The binder covers a patch where a helix lies beside an exposed strand, with a lysine and a leucine from a second helix at the rim. This surface belongs to the pyruvate/ketoisovalerate oxidoreductase catalytic domain-containing protein of Clostridiaceae bacterium BRH_c20a. Every structure and binding outcome here is computed, not measured.

Target sequence: MASVALANYAMKKGLEVLGTETIGSAQRGGSVVSHMRISDKKIHSPLVPNGRADILIGFEPIEAVRNIHFLNPKGKFIINNYPVPTIFCNMGMEEYPSEEEILGALKARCAQGYVIGASEKAKEMGTLMMTNVIMLGALAGIEPFFEKQELERVIAKLLPKKVLEQNLLAYEVGYKMVTNSEANAVTA

Starting binder, a nanobody: QVQLQESGGGLVQAGGSLRLSCAASGNIFRVDIMGWYRQAPGKEREFVAGILRNGDADYADSVKGRFTISRDNAKNTVYLQMNSLKPEDTAVYYCAVFAQLATPRGISQFYWGQGTQVTVSS

Predicted structure:
Amino acid sequence: MASVALANYAMKKGLEVLGTETIGSAQRGGSVVSHMRISDKKIHSPLVPNGRADILIGFEPIEAVRNIHFLNPKGKFIINNYPVPTIFCNMGMEEYPSEEEILGALKARCAQGYVIGASEKAKEMGTLMMTNVIMLGALAGIEPFFEKQELERVIAKLLPKKVLEQNLLAYEVGYKMVTNSEANAVTA
Amino acid sequence: QVQLQESGGGLVQAGGSLRLSCAASGNIFRVDIMGWYRQAPGKEREFVAGILRNGDADYADSVKGRFTISRDNAKNTVYLQMNSLKPEDTAVYYCAVFAQLATPRGISQFYWGQGTQVTVSS
Repeated sequence: MASVALANYAMKKGLEVLGTETIGSAQRGGSVVSHMRISDKKIHSPLVPNGRADILIGFEPIEAVRNIHFLNPKGKFIINNYPVPTIFCNMGMEEYPSEEEILGALKARCAQGYVIGASEKAKEMGTLMMTNVIMLGALAGIEPFFEKQELERVIAKLLPKKVLEQNLLAYEVGYKMVTNSEANAVTA
Repeated sequence: QVQLQESGGGLVQAGGSLRLSCAASGNIFRVDIMGWYRQAPGKEREFVAGILRNGDADYADSVKGRFTISRDNAKNTVYLQMNSLKPEDTAVYYCAVFAQLATPRGISQFYWGQGTQVTVSS
């Protein structure tokens, strides 16, 4: 859903869009990395080169750290603080890093970012399925290219009518998490 | 993998019409977005039209009112009805889709066609 919304938003702006998903080697068990490139000029590859991403959106903290090398140091990140230990962690073969270790790695790469409780908030609102919409709201809050009302309209077109109202509230919540609260900001 | 087969291009006089089609085949679970881009000689590729699974469509300003995009979800096929064609519409037209693969992981990717030539003579 998130990738479809962003792709459609860019296409409606008349821009060239190229994107793909890859399987990250560190996950072994099925985690997916999505690359999305948007330009007014021809895009020659769907993959974002190392250090060239303007924005990193992480739905899981350690996966975000494993992929931080894509992020431009002058870029921005939004991380959903919802740890999902790997099968190796659950078997006692690996340790899940502390929050302090994860934040340290993020700050070392990039000075601008947010760590938000999107999944926790989605659960409070009734379902983890709203996590993606909360994260998209946060994206609109940090990146001017994604205009708040226009991205909201794109998301609304993708949602069934029965869940529309609740998900638009979740979008607004995500937006406010990064525009109204210094507590969620991460400063290097 | 997903394969795109474009058809319907050709030579037409100004004021005429053409209908392009593009069928997506392969190991597809769902095609979320289908669309058309075009590239004239010496110019950058540009967006022409796009359509969501629910039929919601968008158009570049240069083609609004003249072109109509539609799709048949059962056949994973997108169409571009091009009316009132102008010499400026001369280009290679590319089909593009954003599709989710029918695999356990459900990976999604953009796929591009090889292009079909549309030539509008004055």

Numbering is sequential along each chain, and residues are the binder's unless marked as the target's. CDR1, CDR2 and CDR3 are the nanobody's binding loops. Each mutant is made from and compared with the template, the best design so far.

## Mutant 1

Q: What do D56→E and F98→L do to binding?

A: Predicted binding weakens. In CDR2, E56 still touches target K157, but the salt bridge is gone. In CDR3, L98 keeps target V4 and loses target S3. The helix may prefer an aromatic ring here, though either replacement could be responsible.

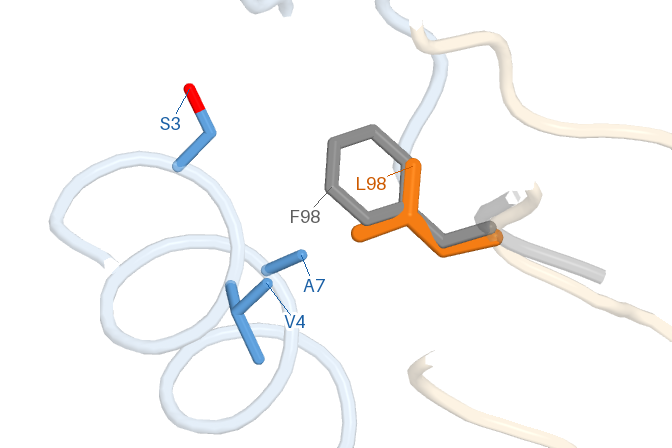
F98→L beside target S3, V4 and A7, with the old side chain gray, the new one orange and target residues blue. Dashes in these pictures mark polar contacts in a single prediction; only those that persist from model to model count as bonds in the text.

## Mutant 2

Q: How would you rate I33→V with F110→M?

A: Most likely harmful, the prediction says. I33 in CDR1 and F110 in CDR3 both rest on target A7 and M11, and F110 also pairs its backbone with target G19. The mutant has no reliable pose, so thinner hydrophobic packing is only a possible cause.

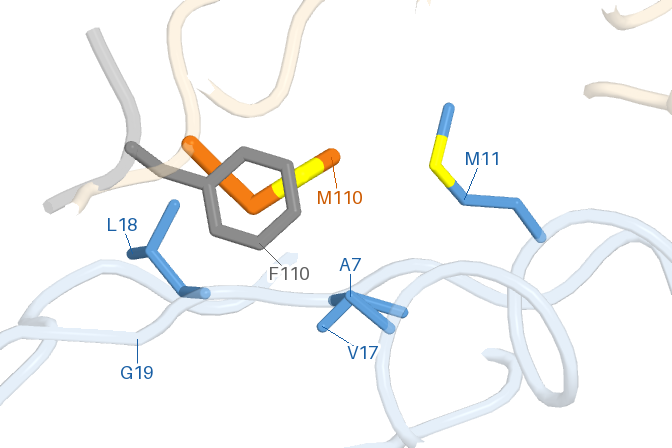
F110→M with target A7, M11 and V17 to G19.

## Mutant 3

Q: With D32→S and L52→M, binding roughly matches the template's. True or false?

A: False; it is predicted to be far worse. In the template, D32 of CDR1 lies against target V4, and L52 of CDR2 against target N8 and L158. The mutant cannot be placed with confidence, leaving the drop unexplained.

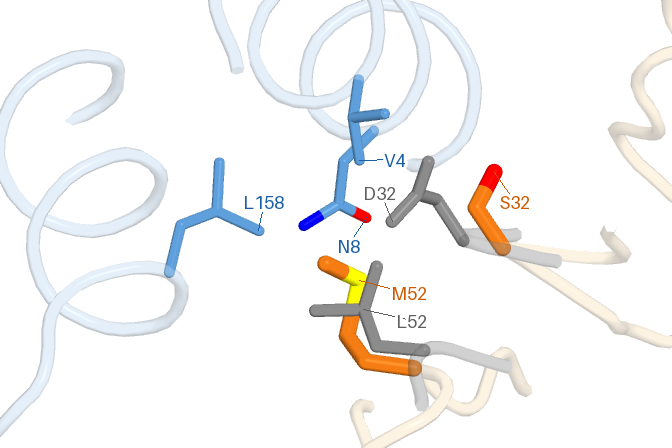
L52→M and D32→S with target V4, N8 and L158.

## Mutant 4

Q: Suppose we introduce I107→D and S108→K in CDR3. What happens?

A: Predicted binding stays about level, and the template is kept. D107 only grazes target E21, which I107 packed against. K108 preserves the backbone pairing with that residue, and R105 gains a hydrogen bond to target T22. Losses and gains may cancel.

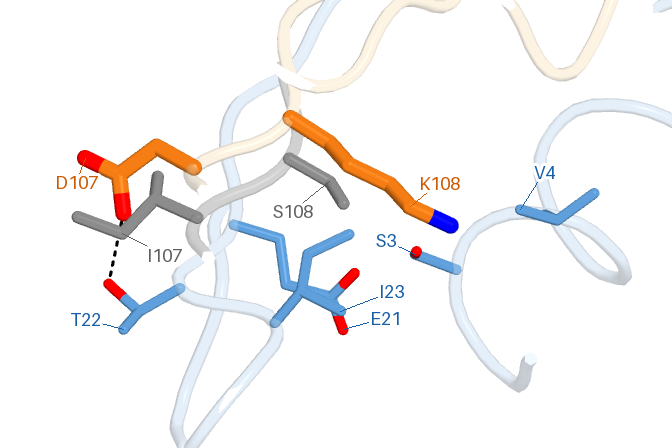
S108→K and I107→D with target S3, V4 and E21 to I23.

## Mutant 5

Q: What follows from I33→V and S108→Y?

A: Modelled binding becomes much weaker. The template's I33 spans target V4, A7, N8 and M11, while S108 bonds to target E21. Both mutants with the shorter V33 lack a dependable pose, which casts suspicion on it without isolating it.

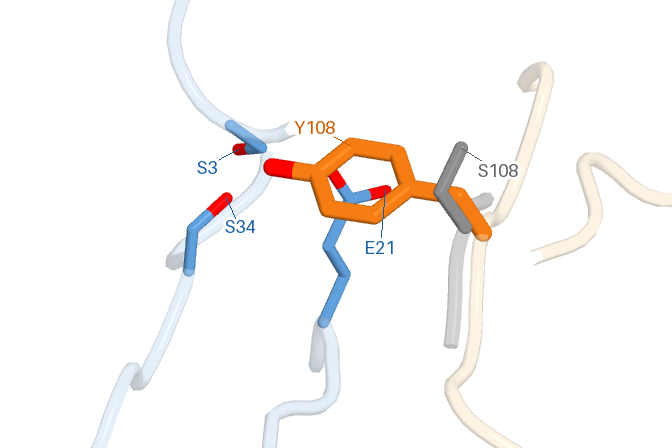
S108→Y, laid onto the template's pose, with target S3, E21 and S34.

## Mutant 6

Q: What is your verdict on D56→N with F98→Y?

A: Most likely beneficial to predicted binding, and this becomes the template. Position 56 trades its salt bridge for a hydrogen bond to the backbone of target K157, which A57 and D58 now contact too. Y98 keeps a ring against target V4. The richer CDR2 network may help, but the credit cannot be divided.

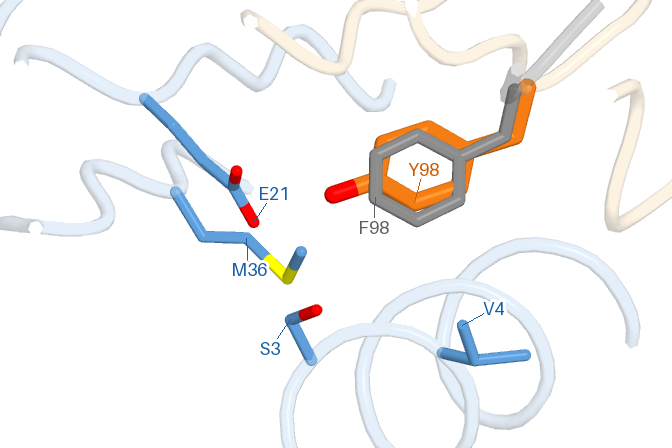
F98→Y with target S3, V4, E21 and M36.

## Mutant 7

Q: G106→Y and S108→Y leave binding about the same. True or false?

A: False; the mutant is predicted to bind worse. In CDR3, Y106 leans on target I23, which glycine scarcely reached, and the backbone pairing at 108 moves from target E21 to G19. F110 loses target A7 and L18, and framework F47 loses target M11, perhaps outweighing the gains.

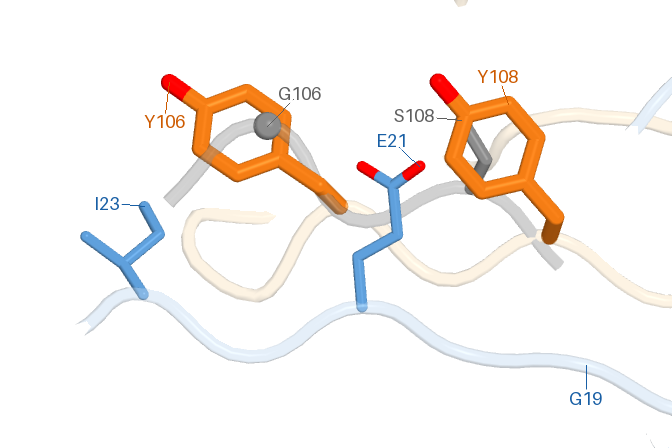
S108→Y and G106→Y with target G19, E21 and I23.

## Mutant 8

Q: If we make L52→H and Y98→K, where does binding go?

A: It falls sharply in the prediction. L52 had nestled against target K157 and L158, and Y98 against target V4. Polar or charged groups may suit such packing sites poorly, but no trustworthy pose shows it.

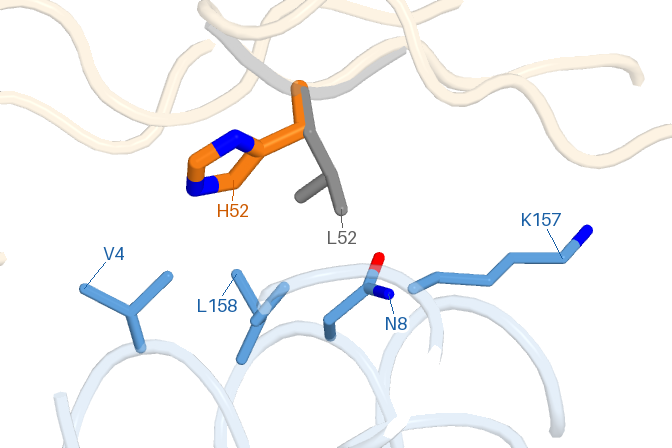
L52→H, laid onto the template's pose, with target V4, N8, K157 and L158.

## Mutant 9

Q: What consequence do D32→Y and F110→V have?

A: Computed binding strengthens, and both are carried forward. Y32 touches target V4, as aspartate did. The pose shifts: V110 gives up the phenylalanine's contacts with target A7 and L18, meets target M11 and pairs its backbone with target V17. A small, β-branched residue may fit the strand better, although framework R45 loses its salt bridge to target E16, and Y32 may also contribute.

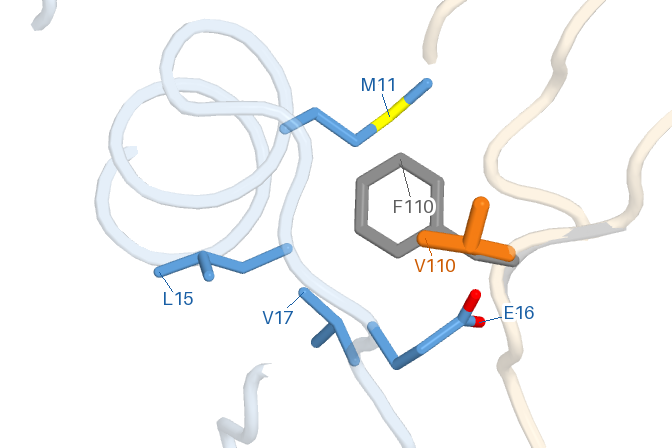
F110→V, the old binder laid onto the new pose, with target M11 and L15 to V17.

## Mutant 10

Q: How do Y98→L and S108→N rate?

A: Most likely very harmful, by prediction. Y98 now covers target A7, M11 and V17, while leucine reaches only the alanine. N108 keeps the backbone bond to target G19. Y32 and I33 lose helix contacts, suggesting that the ring at 98 helps seat CDR1.

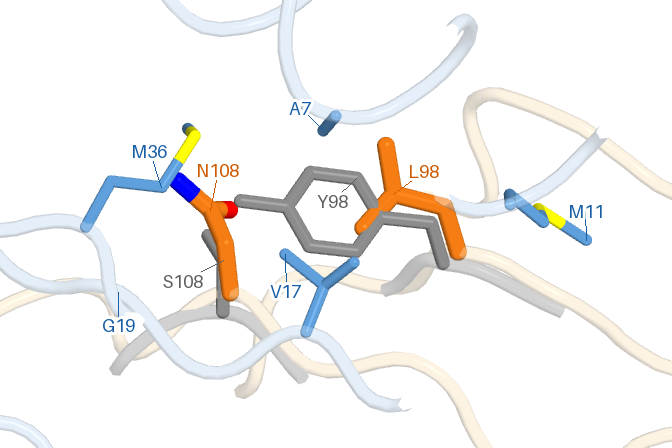
Y98→L and S108→N with target A7, M11, V17, G19 and M36.

## Mutant 11

Q: A mutant with G106→R and S108→Y binds about as well as the template. True or false?

A: False; it is predicted to bind better, and becomes the template. Where glycine offered little, R106 makes a salt bridge with target E21 and backbone hydrogen bonds to target T20 and E21. Y108 keeps the pairing with target G19 and adds packing and a hydrogen bond to target E21. Since Y108 also appeared in weaker mutants, its value seems to depend on its neighbours.

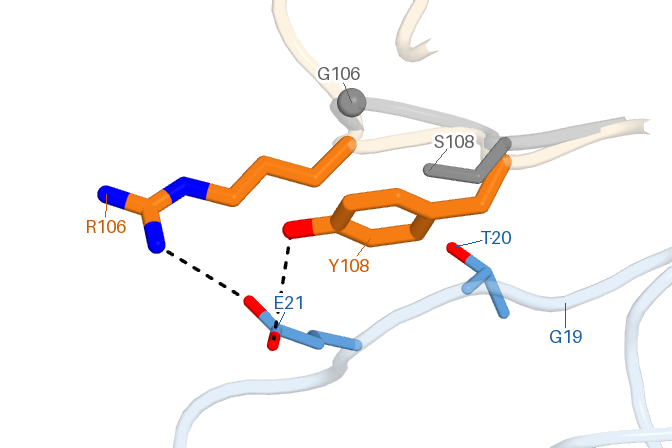
S108→Y and G106→R with target G19, T20 and E21.

## Mutant 12

Q: Say we introduce R106→G and V110→F. What happens to binding?

A: It is expected to drop steeply. G106 loses the arginine's bonds to target T20 and E21. The pose shifts, with F110 pairing to target G19 instead of V17. R45 regains its salt bridge to target E16, apparently too little to compensate.

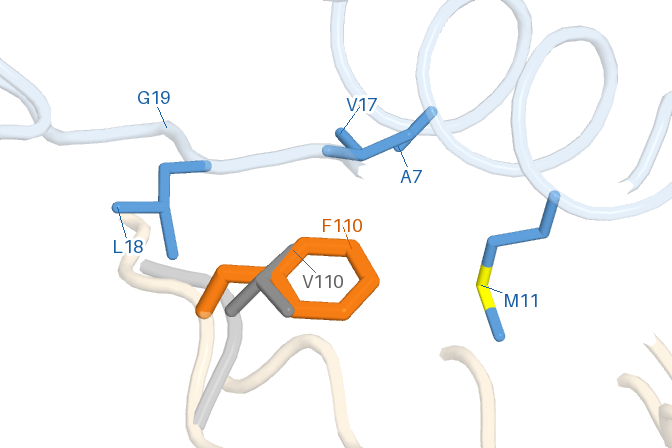
V110→F, the old binder laid onto the new pose, with target A7, M11 and V17 to G19.

## Mutant 13

Q: What effect do Y32→A and A96→P have?

A: Predicted binding becomes far weaker. A32 hardly reaches target V4, on which tyrosine rested. P96, at the base of CDR3, gains packing against target M11, but Y98 and Y108 lose their hydrogen bonds to target S3 and E21. Lost bulk or a proline-distorted loop could be at fault.

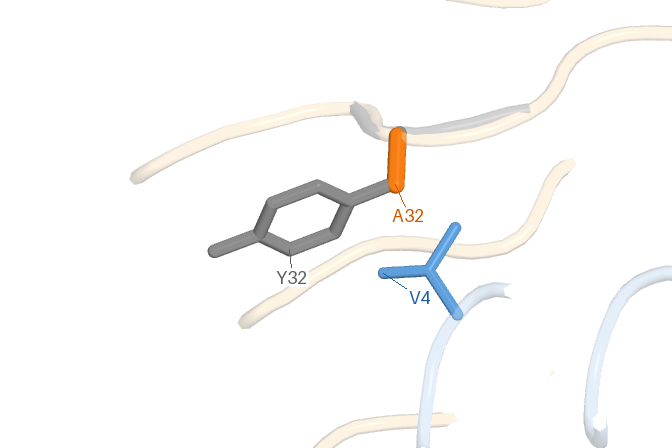
Y32→A with target V4.

## Mutant 14

Q: How would you judge N54→Q with Y108→K?

A: Most likely harmful to modelled binding. In CDR2, the longer Q54 loses the hydrogen bond to the backbone of target K157. K108 retains only the backbone pairing with target G19, and R106 loses its salt bridge. Positive charge alone seems no substitute for tyrosine beside target E21.

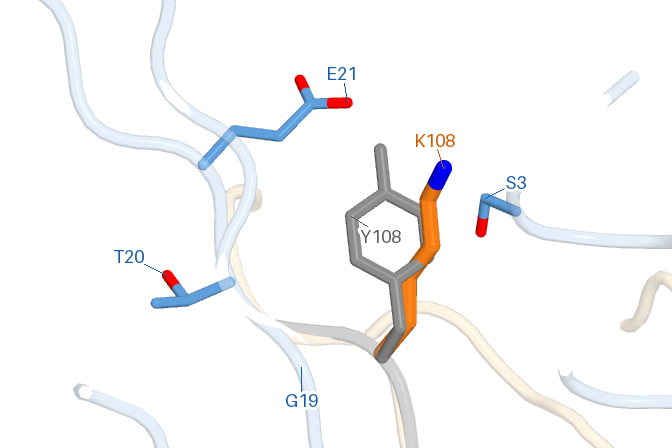
Y108→K with target S3 and G19 to E21.

## Mutant 15

Q: Y98→L and Y108→R make little difference. True or false?

A: False; computed binding is far worse. R108 takes over the hydrogen bond that Y98 made to target S3, but abandons target E21, whose salt bridge with R106 also breaks. As in the earlier L98 mutant, I33 comes away from target V4 and A7.

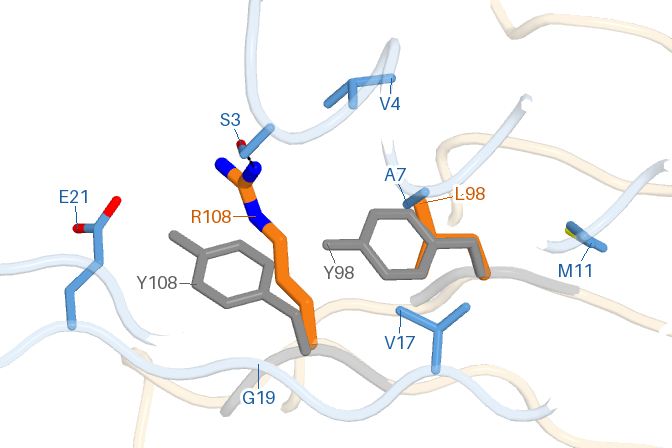
Y108→R and Y98→L with target residues including S3, A7, G19 and E21.

## Mutant 16

Q: Imagine making V31→I and V110→F. How does binding respond?

A: The prediction is a large decrease. Position 31 in CDR1 has no lasting contact either way. F110 keeps the valine's contacts and adds target E16, while framework W112 loses target G14. These changes hardly explain the drop, though both returns to F110 fare badly.

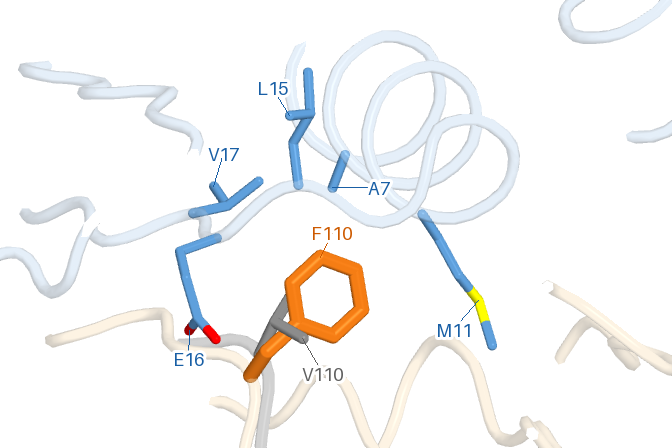
V110→F with target A7, M11 and L15 to V17.

## Mutant 17

Q: What do D58→S and Y98→M mean for binding?

A: It is predicted to weaken greatly. In CDR2, S58 swaps a salt bridge with target K12 for a hydrogen bond and leaves target K157. M98 touches more of the helix but loses the bond to target S3. Extra packing apparently does not repay these losses.

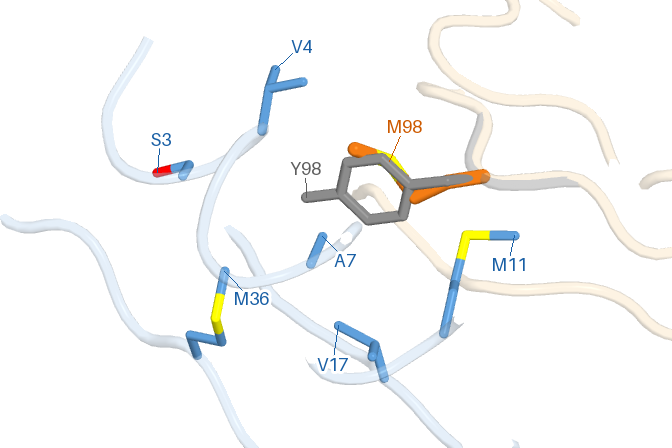
Y98→M with target S3, V4, A7, M11, V17 and M36.

## What the target wants

The best design is mutant 11, predicted to bind far better than the start, with a confidently modelled interface. It carries D32→Y, D56→N, F98→Y, G106→R, S108→Y and F110→V.

Final sequence: QVQLQESGGGLVQAGGSLRLSCAASGNIFRVYIMGWYRQAPGKEREFVAGILRNGNADYADSVKGRFTISRDNAKNTVYLQMNSLKPEDTAVYYCAVYAQLATPRRIYQVYWGQGTQVTVSS

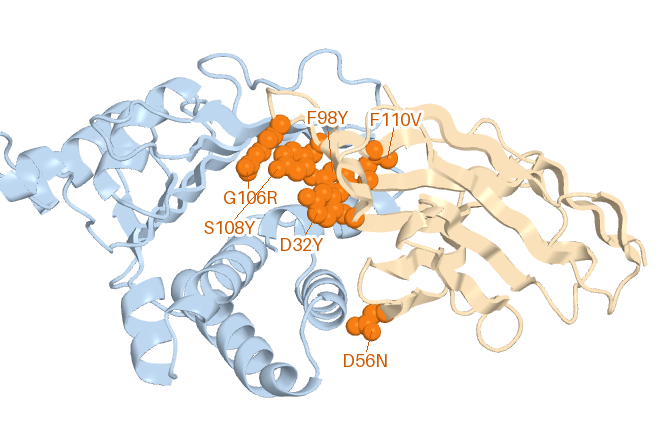
The final complex, target pale blue and binder pale orange, with side chains that differ from the start as orange spheres.

Replacements came in pairs, so preferences at single positions are inferences. Along the target's strand, the predictions favor backbone pairing by CDR3, with a compact V110 against target M11 and V17, and R106 and Y108 together holding target E21. On the helix, they favor bulky Y32 and I33, plus an aromatic Y98 that can bond to target S3. In CDR2, they favor hydrophobic L52, short amides at 54 and 56 for the backbone of target K157, and acidic D58 facing target K12.

They disfavor trimming 32 or 33, losing the ring at 98, proline at 96 and, once this arrangement is in place, a basic residue at 108 or phenylalanine at 110.